Interviewer: What is the target, and where does the binder sit?

Designer: It's a DUF2501 domain-containing protein from Pseudomonas. The binder, a nanobody, lies against a largely helical surface bordered by a short stretch of strand. All structures and outcomes here are computed rather than measured, so real binding may differ.

Interviewer: The target sequence is: MSLKLSTLLLAASVSMCSVVQAAPAADMPDATTLKQIYDTSRSMSGLISYCVDQGVLKKDSLAEAKKMTDYVNNMPAKFDKSSGDAMEKNGRQGNIQGSDGKLVNISDAPQGLEAWCKGADEGLRQGLKSMQQ

The starting nanobody is: EVQLVESGGGLVQPGGSLRLSCAASGFSLWDGYLSWVRQAPGKGLEWVATIEPRLGSTDYVDSVQGRFTISRDNAKKSLYLQMNSLRAEDTAVYYCARLSFFDLLRGHPEPKRGQGTLVTVSS

A model of the two together, with the target as the first chain:
């Protein structure tokens, strides 16, 4: 996690802070970044499903989670999608892979499951709204 | 509008502490990664710390590990950096930065950041 986050932020920072006159193609996220976003979206689909199963969210949240995955799938670029099913399966059990590589269950989140689920649902919907013209 | 406003910088002696704040508006703290980055005089931008949106897990550059703590308060829409045991080499303008997953998907890979807050560590 830390190396990927640092690499992602440094790459974007180079675009902001240096005199690099990046070609228009440099604005497209690279395949590693697209894989990360895709895996996150599949994990979120599973986690939202877990939240619905626990009675904290309504089923319409599932359609919102699918929209995030659909946006990544429609990108005009090839990237590794092979881990998506495992990410969604882990999410359906309430699990996220933490920075140490171990699974952590959102029912154990310090803010509590209800706050975690509602925060995630709000964030998902607000992010999707930002994609609209 | 997405806005990020840093505060809390100032002059402090080596070994001292400061707490930086970043007020966020126009977006959810769950969307993407939130980070602190810094720029020392005459240097490029350096990543300092990141907080992960789903679990709130944190990561730090080696030089600040154990001295700095990133945190957030979703209710106040605020990001914080507690800086302890400050050293002269920590002198920099500190920015909070957000890298939204959805901005990346729209082809806008640059993180949004604020105007920064100056931290000077000097005797």
């Amino acid at each position: 996690m830390s190396l990927k986050l640092s690499t992602l932020l440094l790459a974007a920072s180079v675009s902001m802070c240096s005199v690099v006159q990046a070609a228009p193609a440099a604005d497209m996220p690279d395949a590693t970044t697209l894989k990360q976003i895709y895996d996150t979206s599949r994990s979120m689909s599973g986690l939202i499903s877990y939240c619905v199963d626990q009675g904290v969210l309504k089923k319409d949240s599932l359609a919102e989670a699918k929209k995030m995955t659909d946006y990544v799938n429609n990108m005009p670029a090839k990237f590794d999608k092979s881990s998506g099913d495992a990410m969604e399966k882990n999410g359906r059990q309430g699990n996220i892979q933490g920075s140490d590589g171990k699974l952590v269950n959102i029912s154990d989140a310090p803010q509590g499951l209800e706050a975690w689920c509602k925060g995630a649902d709000e964030g998902l919907r607000q992010g999707l709204k930002s994609m609209q013209q | 509008e997405v806005q990020l406003v840093e505060s809390g910088g100032g002059l402090v002696q080596p070994g001292g502490s400061l707490r930086l704040s970043c007020a966020a508006s126009g977006f959810s703290l769950w969307d993407g990664y939130l980070s602190w980055v810094r720029q020392a005089p005459g240097k490029g931008l350096e990543w300092v710390a990141t907080i992960e949106p789903r679990l709130g897990s944190t990561d730090y550059v080696d030089s600040v590990q154990g001295r700095f703590t990133i945190s957030r308060d979703n209710a106040k829409k605020s990001l914080y950096l507690q800086m302890n045991s400050l050293r002269a080499e920590d002198t920099a303008v500190y920015y909070c930065a957000r890298l939204s997953f959805f901005d990346l998907l729209r082809g806008h890979p640059e993180p949004k950041r604020g105007q920064g807050t100056l931290v000077t560590v000097s005797s």

Numbering runs sequentially along each chain, with no antibody scheme. What happens to binding with leucine in place of the binder's Gly26, isoleucine in place of Trp30 and isoleucine in place of Pro109?

Designer: It likely goes down, so the start remains the incumbent, our best design so far. There, Trp30 in the CDR1 loop rests against target Trp116, Gly119 and Ala120, while Gly26 and CDR3's Pro109 only graze the target. The new design has no reliable pose. Losing the broad indole ring may matter, but the swaps can't be separated.

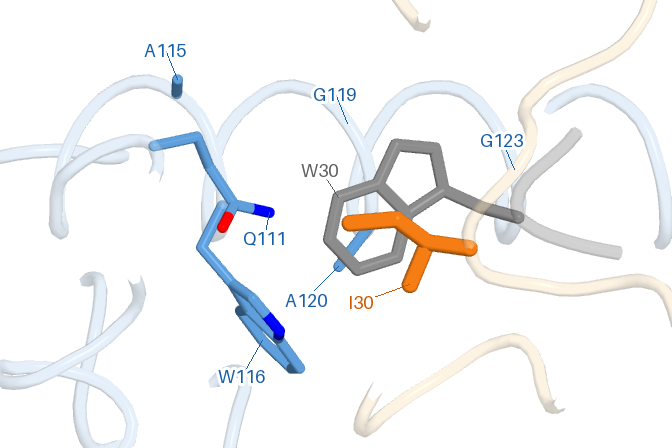
Isoleucine (orange) in place of binder Trp30 (gray), with target residues including Trp116, Gly119 and Ala120 in blue. In every panel, a dashed line is a polar contact in that particular model; the description keeps to bonds found in a majority of the models.

Interviewer: How would you rate tyrosine in place of Trp30, serine in place of Pro109 and aspartate in place of Pro111 for affinity?

Designer: Negative, most likely. Besides changing Trp30 again, this design puts a charge where CDR3's Pro111 meets the target's nonpolar Met16. Either could be costly, but no dependable pose emerges to tell us.

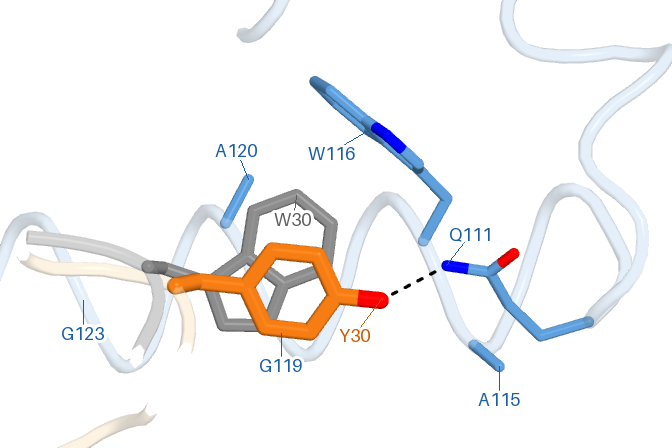
Tyrosine in place of binder Trp30, with target Trp116, Gly119 and Ala120.

Interviewer: Is threonine in place of Ser28 expected to increase affinity?

Designer: No, a decrease is expected. Ser28 in CDR1 lies against target Gln126. Threonine adds only a methyl group, yet the binder's placement becomes uncertain, and the contacts don't explain why.

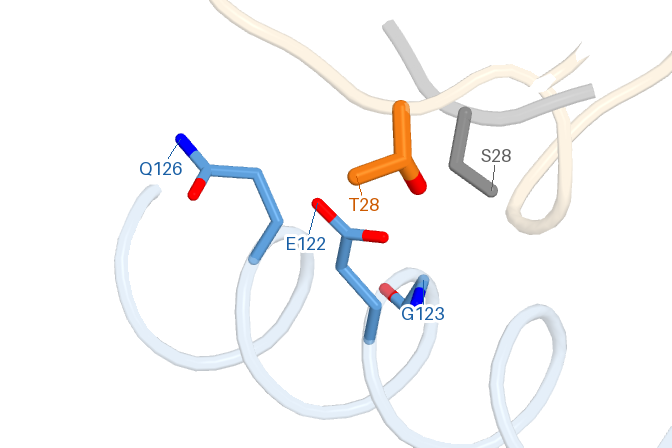
Threonine in place of binder Ser28, with target Glu122, Gly123 and Gln126.

Interviewer: Would lysine in place of Tyr33 help or hurt?

Designer: It's predicted to help greatly, and this design becomes the incumbent. Tyr33 in CDR1 leans on target Leu5, whereas lysine has no lasting partner. The binder shifts, and Pro111 leaves target Met16. In CDR3, Phe101 gains target Ile37 and Ser41, and Phe102 gains target Leu124. Removing tyrosine may let those rings settle against the helices.

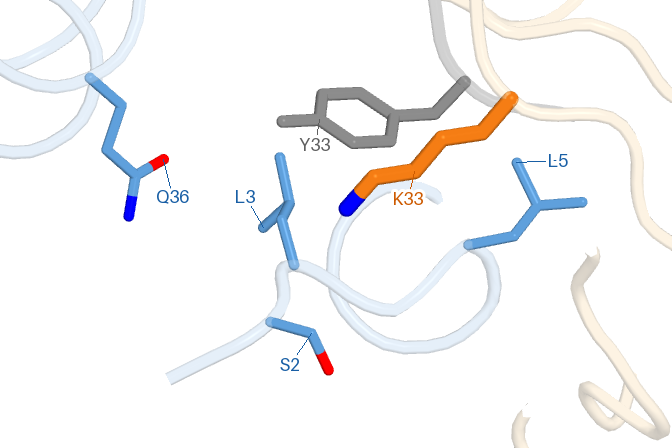
Lysine in place of binder Tyr33, with target Leu3, Leu5 and Gln36.

Interviewer: What's the verdict on phenylalanine in place of Leu55?

Designer: Very unfavourable, with much weaker predicted binding. Leu55 in CDR2 sits against Ile96 and Val104 on the target's strands, and with phenylalanine no convincing pose appears. Both side chains are hydrophobic, so I suspect the rigid ring is too bulky.

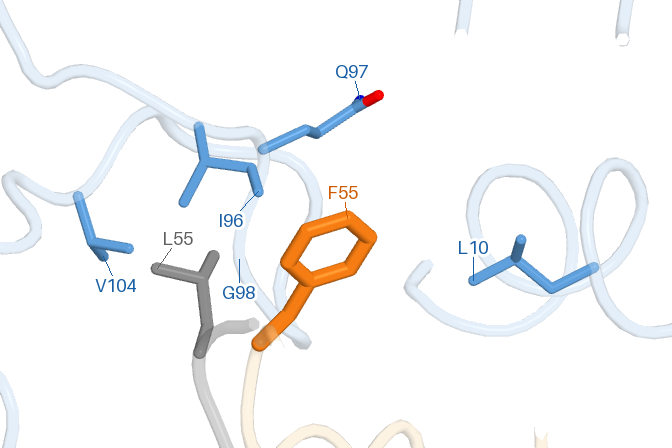
Phenylalanine in place of binder Leu55, with target Ile96, Gly98 and Val104.

Interviewer: Does arginine in place of Glu110 weaken the interaction?

Designer: No, the modelled interaction is essentially unaffected, and the incumbent stays. Glu110 in CDR3 just brushes target Ala12, and arginine finds no steady partner. The pose shifts, but charge seems to matter little at this peripheral position.

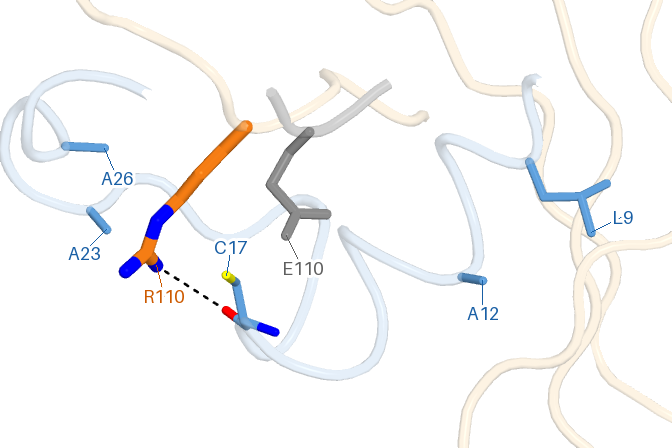
Arginine in place of binder Glu110, with target Leu9, Ala12 and Cys17.

Interviewer: What happens to binding with leucine in place of Gly32?

Designer: It likely goes up sharply, so Leu32 joins Lys33 in the incumbent. Glycine has no side chain to offer, while leucine reaches target Gln36 and Thr40. CDR1 also resettles. Trp30 trades target Trp116 and Gly119 for Met68, Leu29 picks up target Trp116 and Ala120, and Ser28 loses a backbone hydrogen bond to target Gln126. The gain may come from both the added packing and this rearrangement.

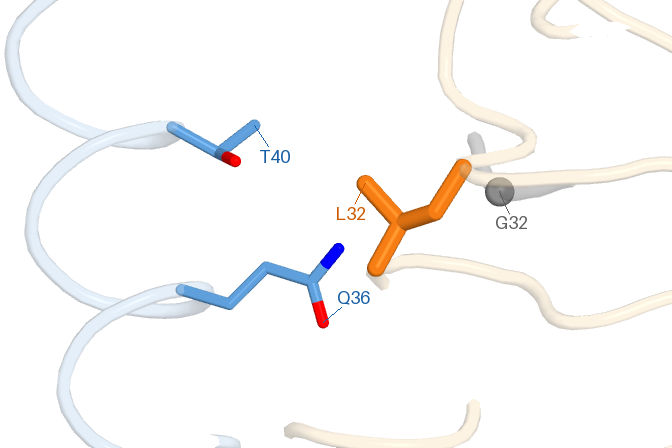
Leucine in place of binder Gly32, with target Gln36 and Thr40 and the old binder laid onto the new pose.

Interviewer: Rate threonine in place of Ser28, phenylalanine in place of Leu29 and glycine in place of Lys33 for affinity.

Designer: Strongly negative, most likely. Thr28 sits closer against target Gly123, Phe29 adds target Gly119, and position 33 still has no regular partner. But the pose shifts, pulling Leu32 off target Gln36 and Thr40 and breaking Arg54's hydrogen bond to target Ser43. Glycine might loosen the loop, though no single swap can be blamed.

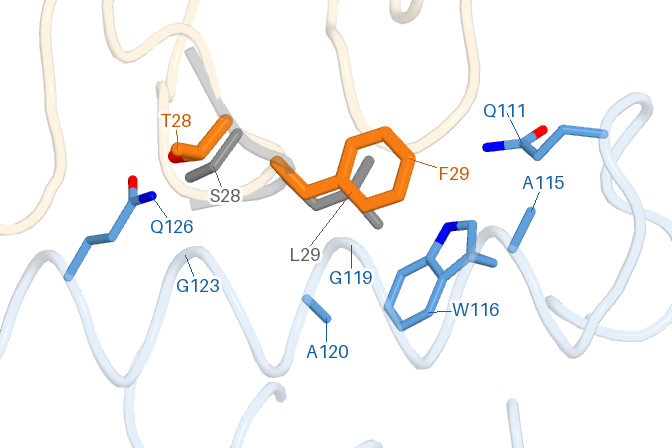
Phenylalanine in place of binder Leu29 and threonine in place of Ser28, with target Trp116, Gly119 and Gly123.

Interviewer: Should affinity rise with histidine in place of Gly26, threonine in place of Ser28 and serine in place of Phe101?

Designer: No, a fall is expected. Phe101 spans target Ile37, Thr40, Ser41 and Met68, and the small, polar serine keeps only Ile37. Position 26 still skims target Gln126, and Thr28 meets target Gly123. Some packing appears elsewhere, but framework Lys77 loses its salt bridge to target Glu122. The missing ring is my main suspect, although this design doesn't isolate it.

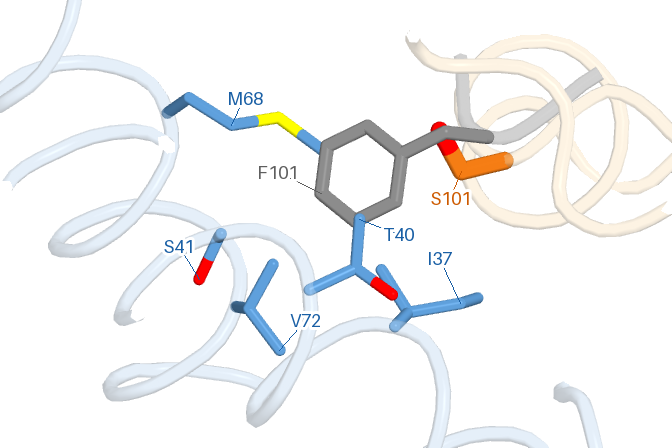
Serine in place of binder Phe101, with target Ile37, Thr40, Ser41 and Met68.

Interviewer: Would methionine in place of Arg54, valine in place of Leu55 and glutamine in place of His108 help or hurt?

Designer: Help, by the prediction, and all three enter the incumbent. Met54 gives up arginine's hydrogen bond to target Ser43 but keeps Met44 and Ile96, adding Thr40 and a backbone hydrogen bond to Trp116. An uncharged, flexible chain plausibly suits that mostly nonpolar patch. Val55 keeps target Ile96 and trades Val104 for Gly98, while position 108 makes no steady contact either way. Binder Glu52 also gains hydrogen bonds to target Ser99. The credit belongs to the group.

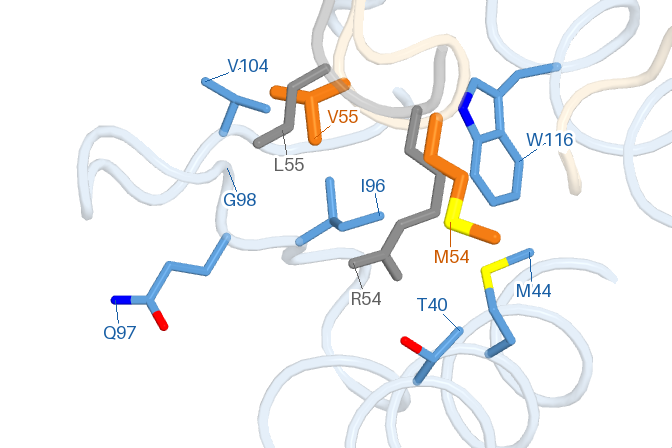
Methionine in place of binder Arg54 and valine in place of Leu55, with target Thr40, Met44, Ile96 and Gly98.

Interviewer: What's the verdict on glycine in place of Leu32?

Designer: Unfavourable, with far weaker binding expected. The contact with target Gln36 disappears, the binder moves, and its Leu104 comes off target Thr33. This reversal supports the idea that Leu32 helps seat the wider interface.

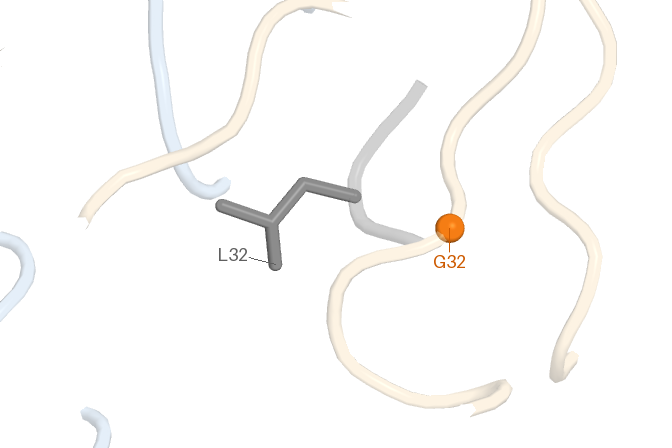
Glycine in place of binder Leu32, with the old binder laid onto the new pose and no target residue near enough to draw.

Interviewer: Does lysine in place of Arg106 weaken the interaction?

Designer: No, predicted binding is about the same, and the incumbent keeps arginine. At this CDR3 position, lysine retains the packing against target Met131 but loses the hydrogen bond to Ser130. The long carbon stem they share may matter more than that bond.

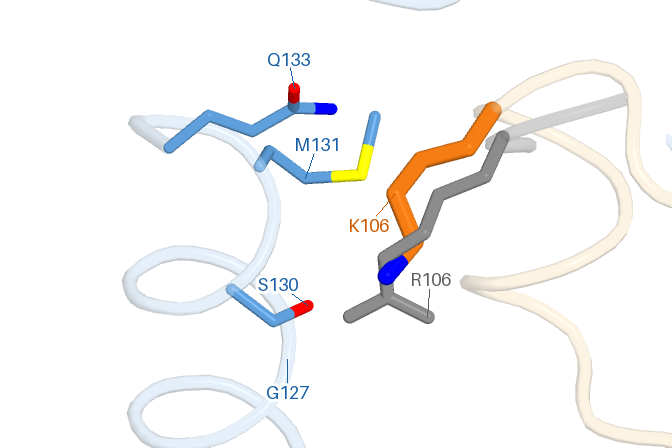
Lysine in place of binder Arg106, with target Ser130 and Met131.

Interviewer: What happens to binding with tryptophan in place of Leu29?

Designer: It likely goes down. Leucine nestles against target Trp116 and Ala120. Tryptophan keeps Ala120 and reaches target Gln111 and Gly119, but loses Trp116 as the pose shifts. The indole may be too large to sit where leucine does.

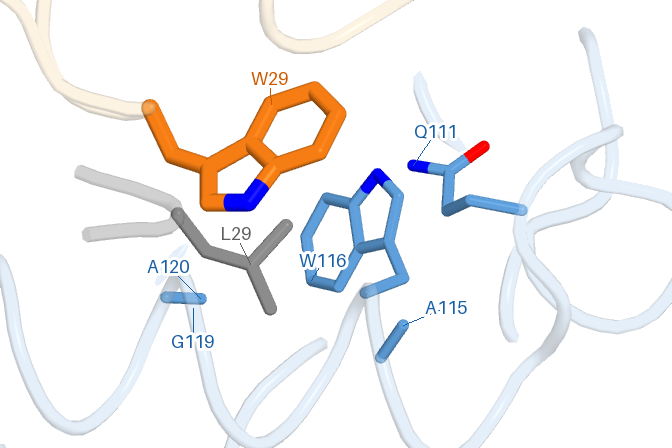
Tryptophan in place of binder Leu29, with target Gln111, Trp116, Gly119 and Ala120.

Interviewer: Is leucine in place of Phe101 positive, negative or null for affinity?

Designer: Negative, most likely. Leucine holds target Ile37 and Thr40 but misses Ser41 and Met68. The binder's neighbouring Phe102 picks up Met68 and loses target Leu124. Hydrophobicity alone seems insufficient here without the ring's reach.

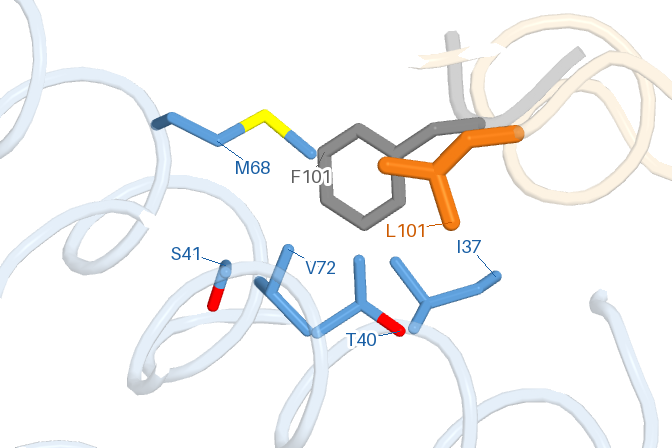
Leucine in place of binder Phe101, with target Ile37, Thr40, Ser41 and Met68.

Interviewer: Is higher affinity expected from tyrosine in place of Phe27, phenylalanine in place of Leu29 and tyrosine in place of Trp30?

Designer: No, a large decrease is expected. Tyr27 gains only a glancing touch on target Gln126, and Phe29 adds target Gly119. Tyr30 preserves tryptophan's hydrogen bond to the backbone of target Ala120 but loses Met68. Elsewhere, Met54's backbone bond to target Trp116 goes, as does Leu105's contact with target Val72. Together, the swaps may disturb how CDR1 fits against the helices.

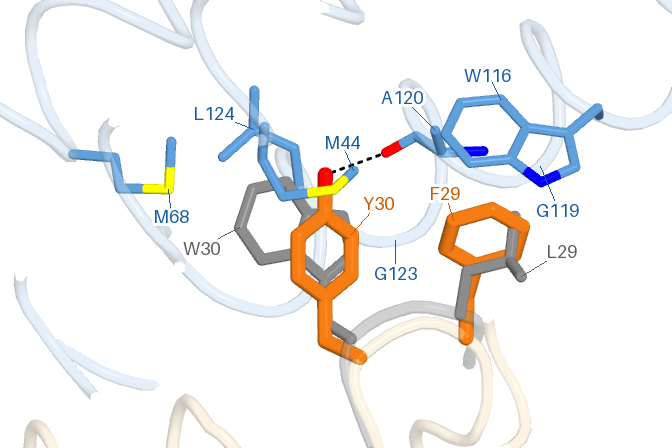
Tyrosine in place of binder Trp30 and phenylalanine in place of Leu29, with target Met44, Met68, Trp116 and Ala120.

Interviewer: Would glutamate in place of Lys33 help or hurt?

Designer: Neither, really, in the prediction, so lysine stays. Glutamate touches target Lys4, where lysine has no steady contact, and the pose shifts. Since opposite charges fare alike, the earlier gain here probably reflects removing tyrosine more than adding a positive charge.

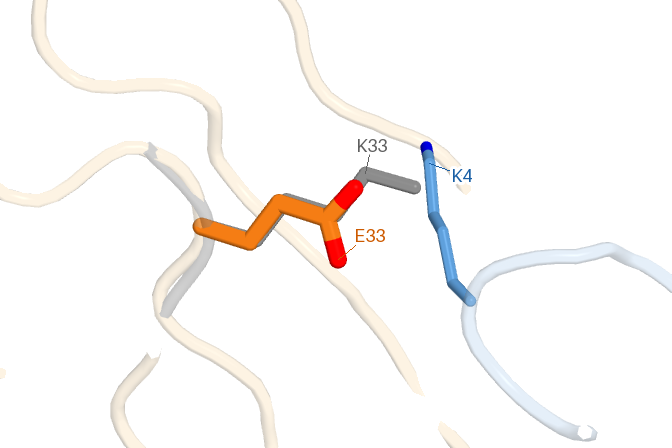
Glutamate in place of binder Lys33, with target Lys4.

Interviewer: What's the verdict on phenylalanine in place of Leu29 by itself?

Designer: Unfavourable, with weaker computed binding. The ring keeps target Trp116 and Ala120 and adds Gly119, so the contacts don't explain the drop. Taken with the tryptophan design, it suggests that leucine's smaller, branched shape fits better than an aromatic ring.

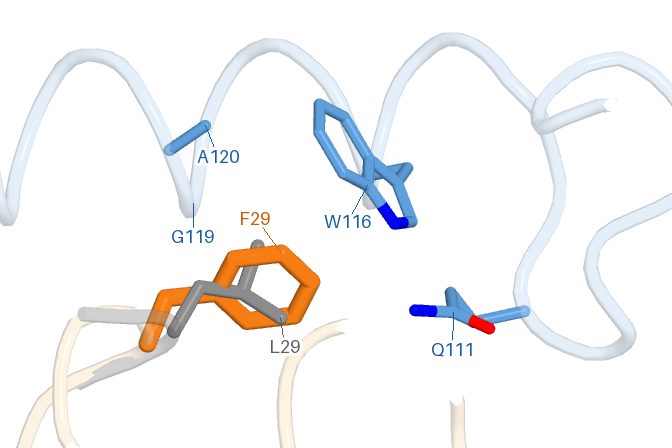
Phenylalanine in place of binder Leu29, with target Trp116, Gly119 and Ala120.

Interviewer: Does leucine in place of Val55 weaken the interaction?

Designer: No, it's predicted to be essentially unaffected, and valine stays. Both lie against target Ile96 and Gly98. The pose shifts and Glu52 loses its hydrogen bonds to target Ser99, at no apparent cost. So the earlier three-swap gain probably owes little to valine. Met54 is a likelier source than Gln108 because it touches the target, but neither is tested alone.

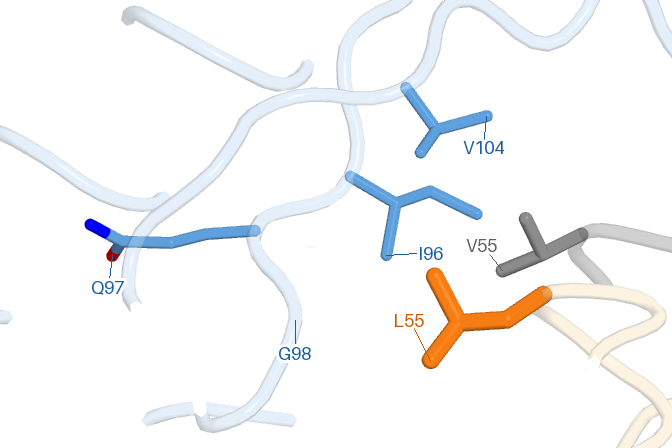
Leucine in place of binder Val55, with target Ile96, Gly98 and Val104.

Interviewer: Which design is best overall?

Designer: The incumbent carrying Leu32, Lys33, Met54, Val55 and Gln108. It's predicted to bind far better than the start, with a confidently modelled interface.

Its sequence is: EVQLVESGGGLVQPGGSLRLSCAASGFSLWDLKLSWVRQAPGKGLEWVATIEPMVGSTDYVDSVQGRFTISRDNAKKSLYLQMNSLRAEDTAVYYCARLSFFDLLRGQPEPKRGQGTLVTVSS

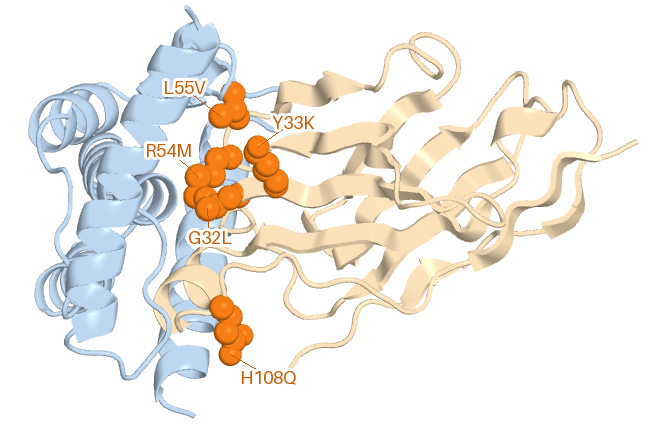
The whole final complex, with the target pale blue, the binder pale orange and side chains that differ from the start as orange spheres.

Interviewer: So what does this target want from a binder?

Designer: The predictions favour hydrophobic side chains of well-matched size. In CDR1, that means leucine at 29 against target Trp116 and Ala120, and leucine at 32 against target Gln36. Trp30 lies among target Met44, Met68, Gly123 and Leu124, though it's never swapped alone. In CDR2, methionine at 54 and either valine or leucine at 55 cover the patch around target Ile96.

In CDR3, they favour phenylalanine at 101, bridging target Ile37 and Met68. The binder's Phe102, Leu104 and Leu105 extend that nonpolar surface, and its Lys77 pairs with target Glu122, although no swap tests these. Arginine or lysine serves at 106, and either charge is tolerated at 33 and 110.

The predictions argue against aromatic rings at 29, glycine at 32, tyrosine at 33, phenylalanine at 55, a smaller side chain at 101 and, at least in the starting design, threonine at 28. Overall, they favour a good fit against the helices over extra bulk or any one of the hydrogen bonds to target Ser99 and Ser130.